The binder, an antibody Fv, covers a mostly helical surface of a GpW family protein from Bacillota, where a patch of leucine and isoleucine side chains lies among acidic and basic residues.

Target sequence, possibly one domain of the protein: MSRLTDLQARLSQYTTCEKAILDGAQDYSIGSRRLTRANLKDISDMIRYLEREIAIETSRQSGGGRNRSYGIIPRDF

Starting design: VH: QVQLQQSGTELMRPGASVKISCKAFGYNFTDFDMNWMKQRPGQGLDWIGYIDPKNGKTTNNRKFKGKATLTVDRSSSTAYMELSSLTSEDSAVYYCARSAKSVRAFLYWGQGTLVTVSA VL: DIVLTQSPTYLAVSLGQRATISCRASESLYSDDGDSLHWYQQKPGQPPKLLIYRASLLLSGIPARFSGSGSRTDFTLTINPVETDDVATYYCQQNGNGIYTFGSGTKLEIK

The predicted pose of the binder on its target:
Amino acid sequence: MSRLTDLQARLSQYTTCEKAILDGAQDYSIGSRRLTRANLKDISDMIRYLEREIAIETSRQSGGGRNRSYGIIPRDF
Amino acid sequence: QVQLQQSGTELMRPGASVKISCKAFGYNFTDFDMNWMKQRPGQGLDWIGYIDPKNGKTTNNRKFKGKATLTVDRSSSTAYMELSSLTSEDSAVYYCARSAKSVRAFLYWGQGTLVTVSA
Amino acid sequence: DIVLTQSPTYLAVSLGQRATISCRASESLYSDDGDSLHWYQQKPGQPPKLLIYRASLLLSGIPARFSGSGSRTDFTLTINPVETDDVATYYCQQNGNGIYTFGSGTKLEIK
């Protein structure tokens, strides 16, 4: 539960950031980082990553058996 | 949340004029240009023009000069498009859309207004 | 005006396979912030929905099986794998000269 909640909170931050920059904000801060339209690729990549991680965590918590192997997925930010 | 709500379907005769509306919600109406697009049945999209709600200035596609007149009412956060001298070629769905400022892509669209011109 | 030429006009693809849609611009769409080319999906009775902006940036909430590539005059939208929800018409759009134009559209069907 706390991992899913953390992932959802991070996704909310980055999607708000994307929306703000697309709507003309010169920058947006997440933690100590100041993000601008020059960072839109990095923001998009992070959103993609978080959406994938949420889907994985949601499937795990819904009680389905897991028969998948695992891998190391870098976290950033 | 940003939302654009358009007026309903218009059934029109040739030679008439029609004025359709696009009411904006969830943002400061005067901060963004309002765009209009035309789509005939089974066909692609044509950009008609945009209006700057702050000062009423318009930029129109040359194809629609004299056909479409764009206006705003700032007090109601509503954009209007008037189509004059209607013909069957004006039968289409018309969309309002607001672009994202830092990329000029249309992120927010109205639901569309069908205009049908028939004898 | 910059002309956007899409191909094919109609595309039939089996479920689970790759769909590739081309958009060619009559002039370069390059800018300092990336290429001024965007992709939309439109289902009947609905407004277009933005998928990809600046040629390759996937909008939040759009499934990762959509991707965009290309630069300058030649651009591609890829759907892999194709699912039933992807049956729609796809448009490219440019704003490289301050005037907006759309491609003619590509209708994607299953099988």

All structures and binding effects here are computed, and only experiments could confirm them. Binder residues carry H: (heavy chain) or L: (light chain), and target residues have no prefix. Numbering is sequential along each chain and follows no antibody scheme.

In the starting design, CDR-H3 lies against I21 through G24, with H:F32 and H:R98 meeting D23. CDR-L2 and its flanking framework reach E18, L22 and the helix from L40 to E51, while CDR-L1 contacts R37.

## Variant 1: H:S102T and L:S56E

With H:S102T in CDR-H3 and L:S56E in CDR-L2, the binder ends up with better predicted binding. H:T102 keeps the serine's hydrogen bonds to the backbone of I21 and L22, and its packing extends from L22 to I21 and R37. L:E56 only grazes K41, where the serine has no steady contact. The extra methyl group and the complementary charge may each help, but their effects are not separated. Both edits enter the working design.

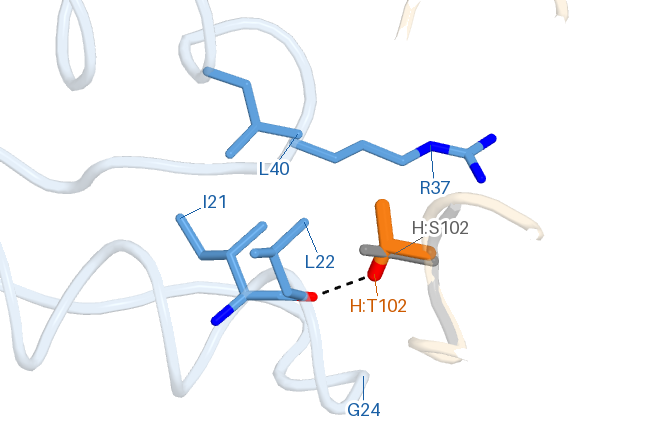
H:S102T near I21, L22 and R37, with the old side chain gray, the new one orange and target residues blue. Throughout, dashed lines are the polar contacts of just the one model drawn; only those that persist from model to model count as bonds in the text.

## Variant 2: H:R98N and L:L58E

If H:R98N in CDR-H3 and L:L58E in CDR-L2 are made, binding is expected to be severely compromised. In the working design, H:R98 forms a salt bridge with D23, while L:L58 rests against R48 and hydrogen-bonds to S44 through its backbone. The variant cannot be placed reliably on the target. Losing either the charge pair or the leucine's packing could be responsible, and neither edit is kept.

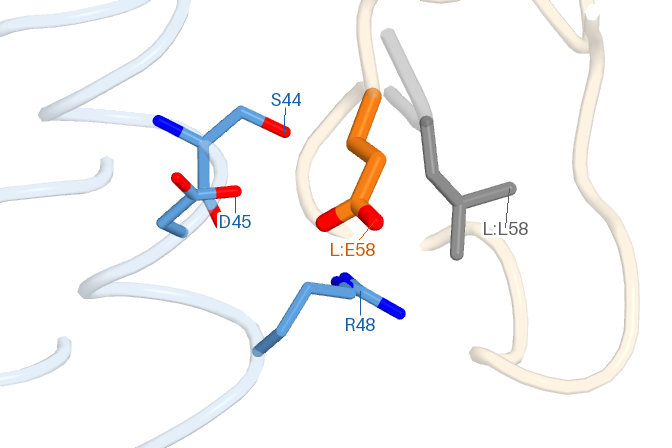
L:L58E near S44, D45 and R48, with the variant overlaid on the earlier pose.

## Variant 3: L:L57D

The model suggests that L:L57D leaves affinity far lower than before. This CDR-L2 leucine lies against L40 and K41, and with aspartate no dependable binding arrangement emerges. A short, charged side chain probably cannot replace that nonpolar contact, even with a lysine nearby. The leucine stays.

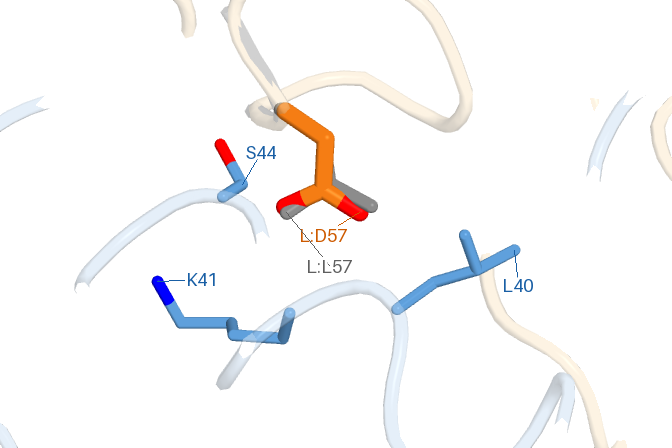
L:L57D beside L40, K41 and S44.

## Variant 4: H:A100S

Next to the working design, the H:A100S variant is predicted to bind better. Serine preserves this CDR-H3 position's packing against L22 and adds a hydrogen bond to the L22 backbone. The hydroxyl appears to satisfy a polar group at little cost in space. The edit is carried forward.

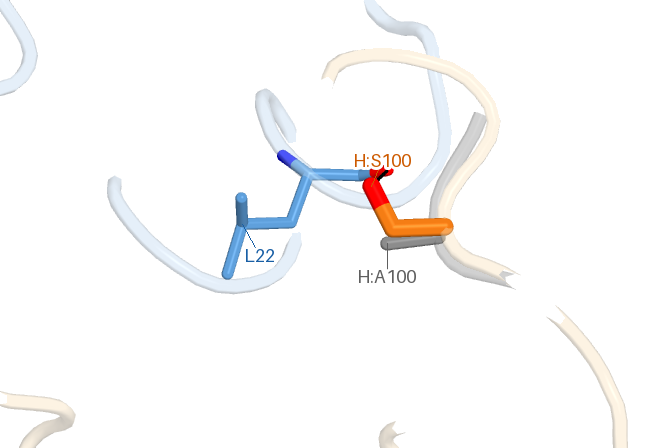
H:A100S beside L22.

## Variant 5: H:S100N and L:R54S

Weaker binding is computed for H:S100N with L:R54S. Asparagine still touches L22 but loses the serine's hydrogen bond, although H:T102 gains one to the L22 backbone. In CDR-L2, L:S54 gives up the arginine's faint contacts with R37 and L40. Either edit could account for the decline, and both are dropped.

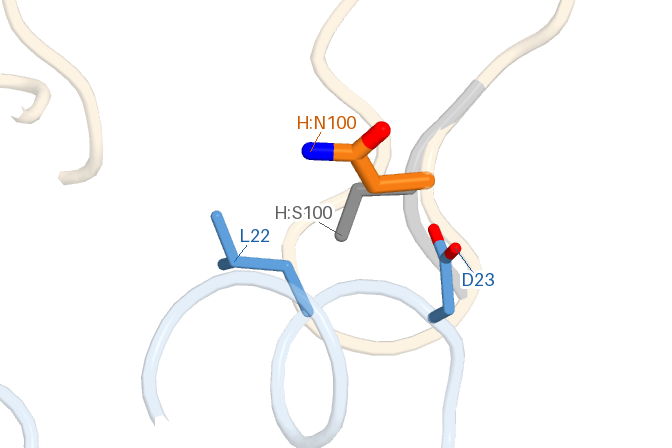
H:S100N beside L22 and D23.

## Variant 6: L:Y53M

As for L:Y53M, predicted binding ends up far worse. This framework tyrosine, just before CDR-L2, hydrogen-bonds to E18 and lies against both E18 and L22. The methionine variant has no well-defined placement, which suggests that a flexible hydrophobic chain cannot stand in for the ring and its hydroxyl. The tyrosine is retained.

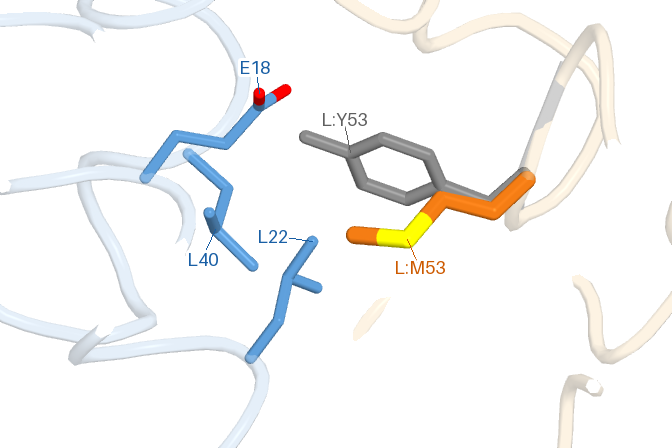
L:Y53M near E18, L22 and L40, with the variant overlaid on the earlier pose.

## Variant 7: L:R54Y

If L:R54Y is made, modelled binding is greatly compromised. The arginine brushes R37 and L40, whereas the tyrosine brushes only L40. Elsewhere, H:K101 loses contact with D23. These small changes do not readily explain so large a decline. The edit is discarded.

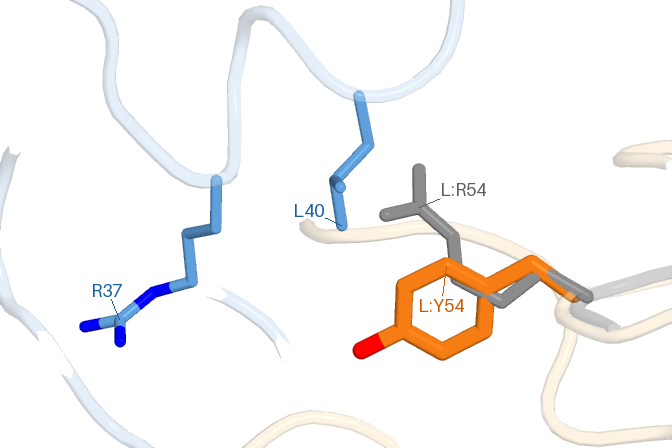
L:R54Y beside R37 and L40.

## Variant 8: L:S60K

The model suggests that L:S60K in CDR-L2 leaves affinity much lower. Serine hydrogen-bonds to E18 through both backbone and side chain. Lysine keeps the backbone bond and the contact with I47, and also reaches T15, but the side-chain bond disappears. L:G61 loses its backbone bond to E51 too, and L:R54 sits near the like-charged R37. A small hydroxyl seems to fit here better than a long cation, and the serine stays.

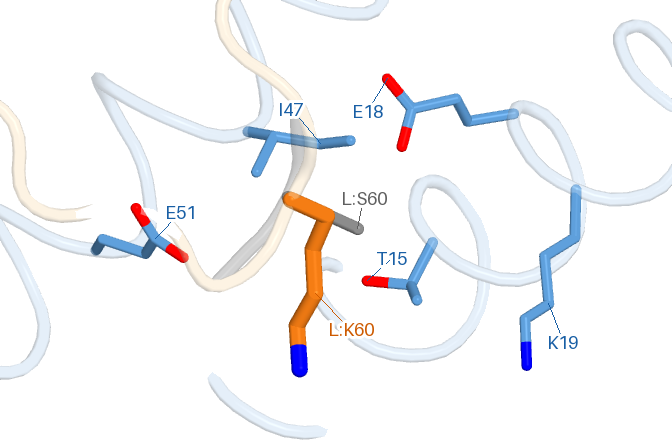
L:S60K among T15, E18, I47 and E51.

## Variant 9: H:K101R and L:D33Y

Compared with the working design, the variant carrying H:K101R in CDR-H3 and L:D33Y in CDR-L1 is predicted to bind far worse. H:R101 retains the backbone bond to L22 and the contact with D23, but no longer touches G24. L:Y33 trades a salt bridge with R37 for packing against R37 and A38. The lost charge pair is a plausible cause, though neither edit is tested alone. Neither is adopted.

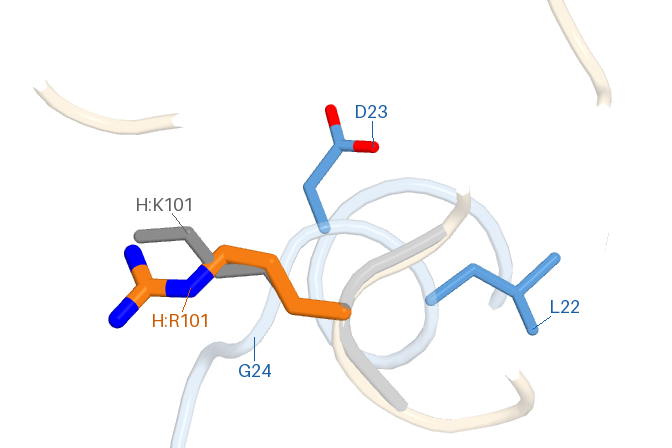
H:K101R beside L22, D23 and G24.

## Variant 10: H:V103M

Much weaker binding is computed for H:V103M in CDR-H3. Both side chains contact L22, but with methionine H:S100 shifts its packing from L22 to D23, and H:K101 loses its backbone bond to L22 and its contact with D23. The longer side chain probably pushes the loop out of position, and the valine is kept.

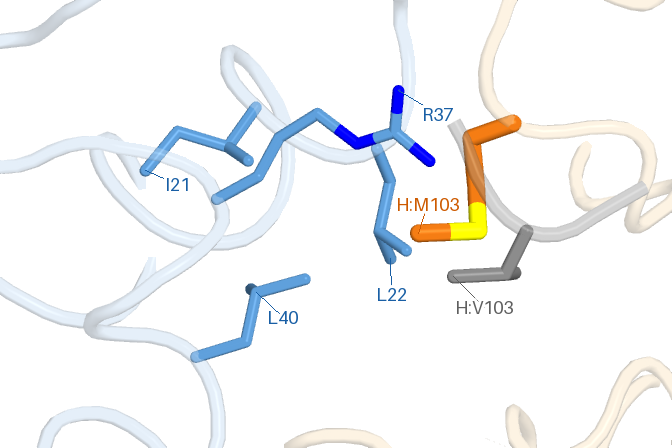
H:V103M among I21, L22, R37 and L40.

## Variant 11: L:Y53N and L:S60L

With L:Y53N and L:S60L, the binder ends up with far worse predicted binding. The pair removes two hydroxyls that hydrogen-bond to E18, along with the ring that lies against L22. No trustworthy complex is obtained, so weakened recognition of E18 remains an inference. Both edits are set aside.

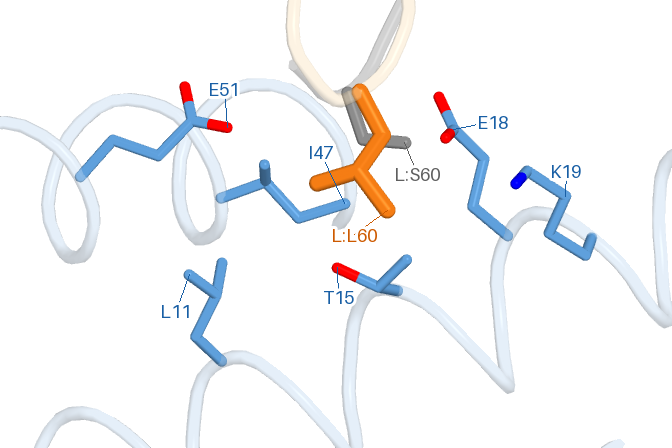
L:S60L near T15, E18 and I47, with the variant overlaid on the earlier pose.

## Variant 12: H:S100Y

If H:S100Y is made, binding is expected to suffer greatly. Tyrosine lies against D23 and G24, giving up the serine's hydrogen bond and packing with L22, while H:T102 loses its packing against I21. The ring is probably too large for the space beside L22. The serine remains.

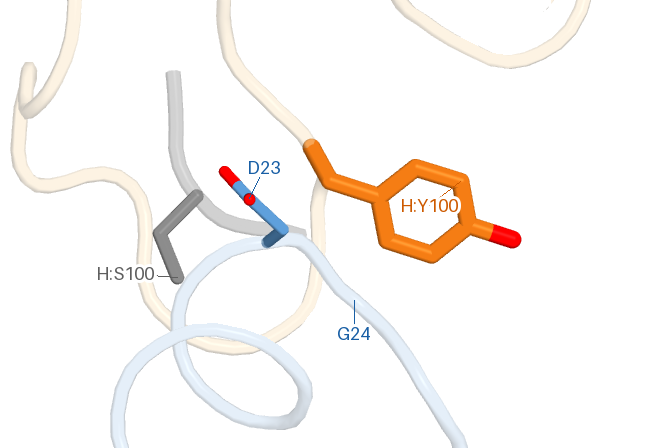
H:S100Y near D23 and G24, with the earlier binder overlaid on the new pose.

## Variant 13: L:Y53Q and L:E56T

The model suggests that L:Y53Q with L:E56T leaves affinity far lower. The edits replace the tyrosine that engages E18 and L22 and a glutamate that only skims K41, and the variant's position on the target is uncertain. The result agrees with a need for the tyrosine, although L:E56T may contribute. The working design is unchanged.

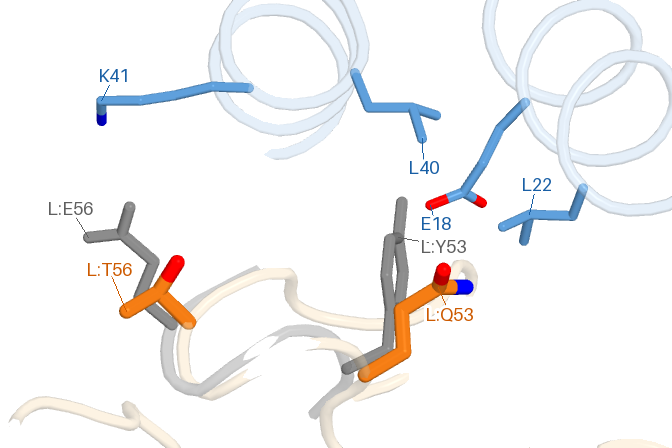
L:Y53Q and L:E56T near E18, L22, L40 and K41, with the variant overlaid on the earlier pose.

## Variant 14: H:F32G and H:R98Q

Next to the working design, the variant with H:F32G in CDR-H1 and H:R98Q is predicted to bind much worse. D23 loses the phenylalanine's packing and the arginine's salt bridge, and glutamine scarcely reaches it. H:K101 also loses its contacts with L22, D23 and G24. New contacts from H:T102 to G24 and H:L107 to L22, plus a hydrogen bond from H:Y108 to D23, apparently do not compensate. Both edits are dropped.

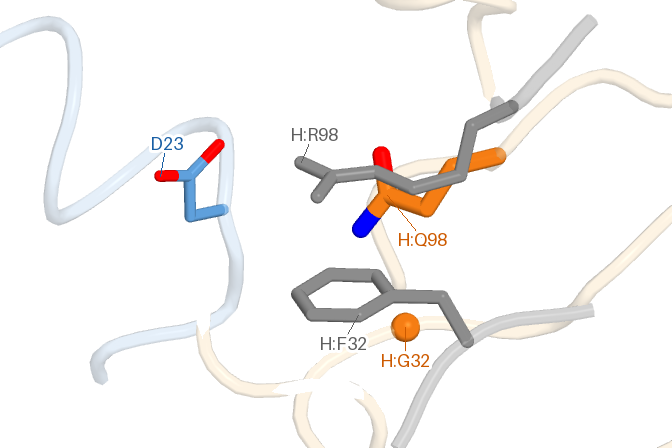
H:F32G and H:R98Q around D23.

## Variant 15: L:L59N

The computed result for L:L59N in CDR-L2 is much weaker binding. Leucine makes only glancing contact with E18 and L22, and asparagine with E18 and R48. The contacts leave the large effect unexplained, though the leucine may support the loop's shape. It is retained.

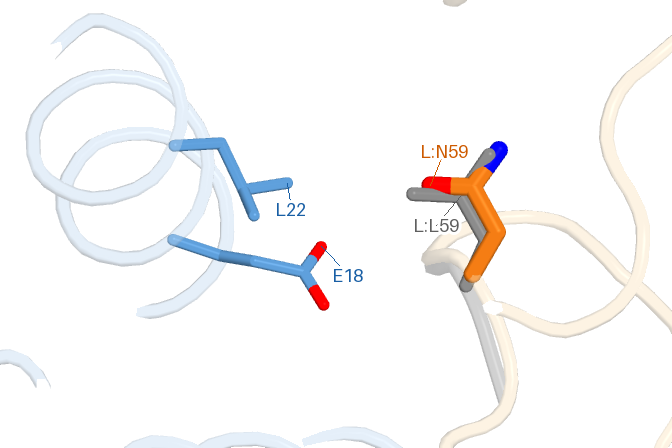
L:L59N near E18 and L22.

## Variant 16: H:F32V

As for H:F32V, predicted binding ends up far worse. Phenylalanine rests against D23, and the valine variant yields no reliable bound arrangement. Because H:R98 is unchanged, the ring appears to matter in its own right, perhaps through a reach that valine lacks. The edit is not kept.

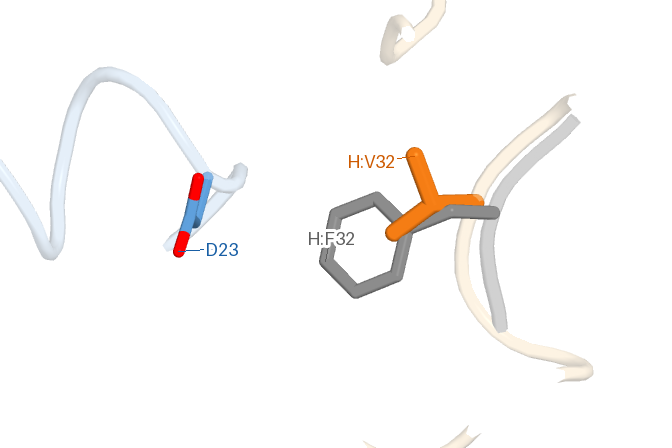
H:F32V near D23, with the variant overlaid on the earlier pose.

## Variant 17: H:R98S

If H:R98S is made, binding is expected to be severely compromised. The salt bridge with D23 disappears, and serine finds no stable partner on the target. H:K101 again loses its hold on L22 through G24, while H:T102 gains contact with G24, H:L107 with L22 and H:Y108 with K19. Together with the asparagine and glutamine variants, this single edit suggests that the charge pair anchors CDR-H3. The arginine stays.

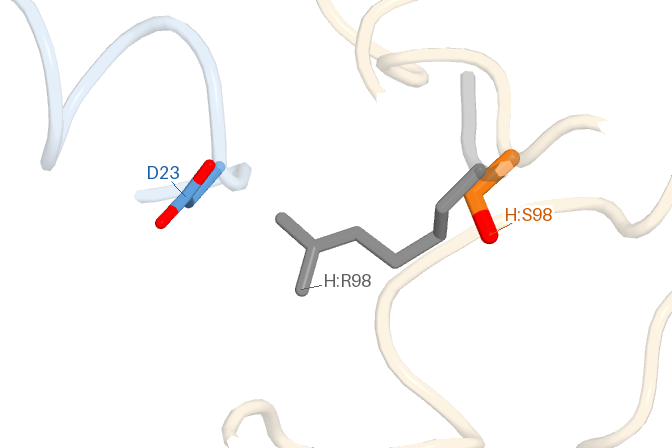
H:R98S near D23.

## Variant 18: H:L107A and L:Y53M

The model suggests that H:L107A in CDR-H3 with L:Y53M leaves affinity far lower. In the working design, H:L107 lies against K19 and L:Y53 engages E18 and L22, but the variant cannot be positioned with confidence. L:Y53M alone already causes a large decline, so the leucine's importance remains unresolved. Neither edit is adopted.

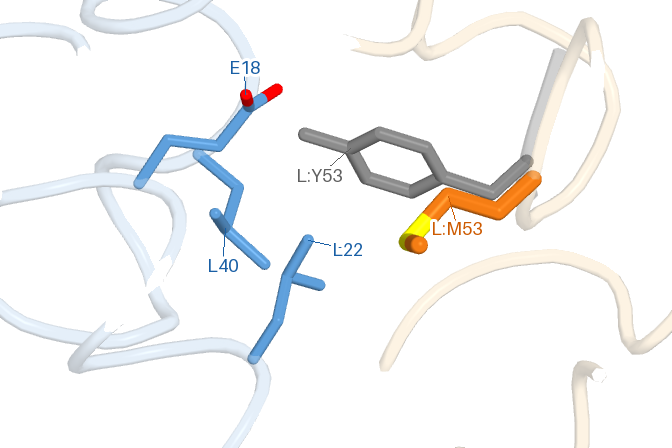
L:Y53M near E18, L22 and L40, with the double variant overlaid on the earlier pose.

## Final design and predicted preferences

The best design overall carries H:A100S, H:S102T and L:S56E. It is predicted to bind far better than the starting design, and its interface is modelled with confidence.

Final design: VH: QVQLQQSGTELMRPGASVKISCKAFGYNFTDFDMNWMKQRPGQGLDWIGYIDPKNGKTTNNRKFKGKATLTVDRSSSTAYMELSSLTSEDSAVYYCARSSKTVRAFLYWGQGTLVTVSA VL: DIVLTQSPTYLAVSLGQRATISCRASESLYSDDGDSLHWYQQKPGQPPKLLIYRAELLLSGIPARFSGSGSRTDFTLTINPVETDDVATYYCQQNGNGIYTFGSGTKLEIK

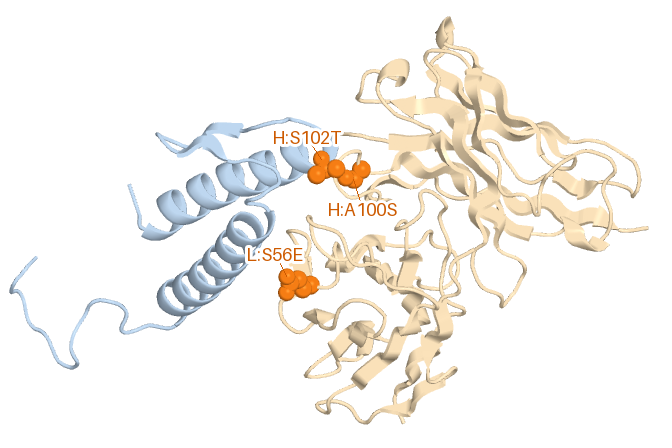
The final complex, with the target pale blue, the binder pale orange and side chains that differ from the start as orange spheres.

The predictions favor a CDR-H3 that fits closely against I21 through G24, with compact side chains around L22. Serine at H:100 hydrogen-bonds to the target backbone and gives the only gain traced to a single edit. Threonine at H:102 adds packing, though its benefit is seen only together with L:S56E. At D23, the preferred partners are a positive H:R98 and an aromatic H:F32.

On the light chain, the predictions favor the ring and hydroxyl of L:Y53 and the small hydroxyl of L:S60 at E18, and a hydrophobic L:L57 against L40 and K41. L:R54 and L:L59 also appear worth keeping despite their faint contacts. Support for an acidic L:D33 opposite R37 and for L:L58 against R48 comes only from paired edits.

The changes to avoid are added bulk at H:100, H:103 or L:60, an aspartate at L:57, and loss of the side chains that engage E18 and D23.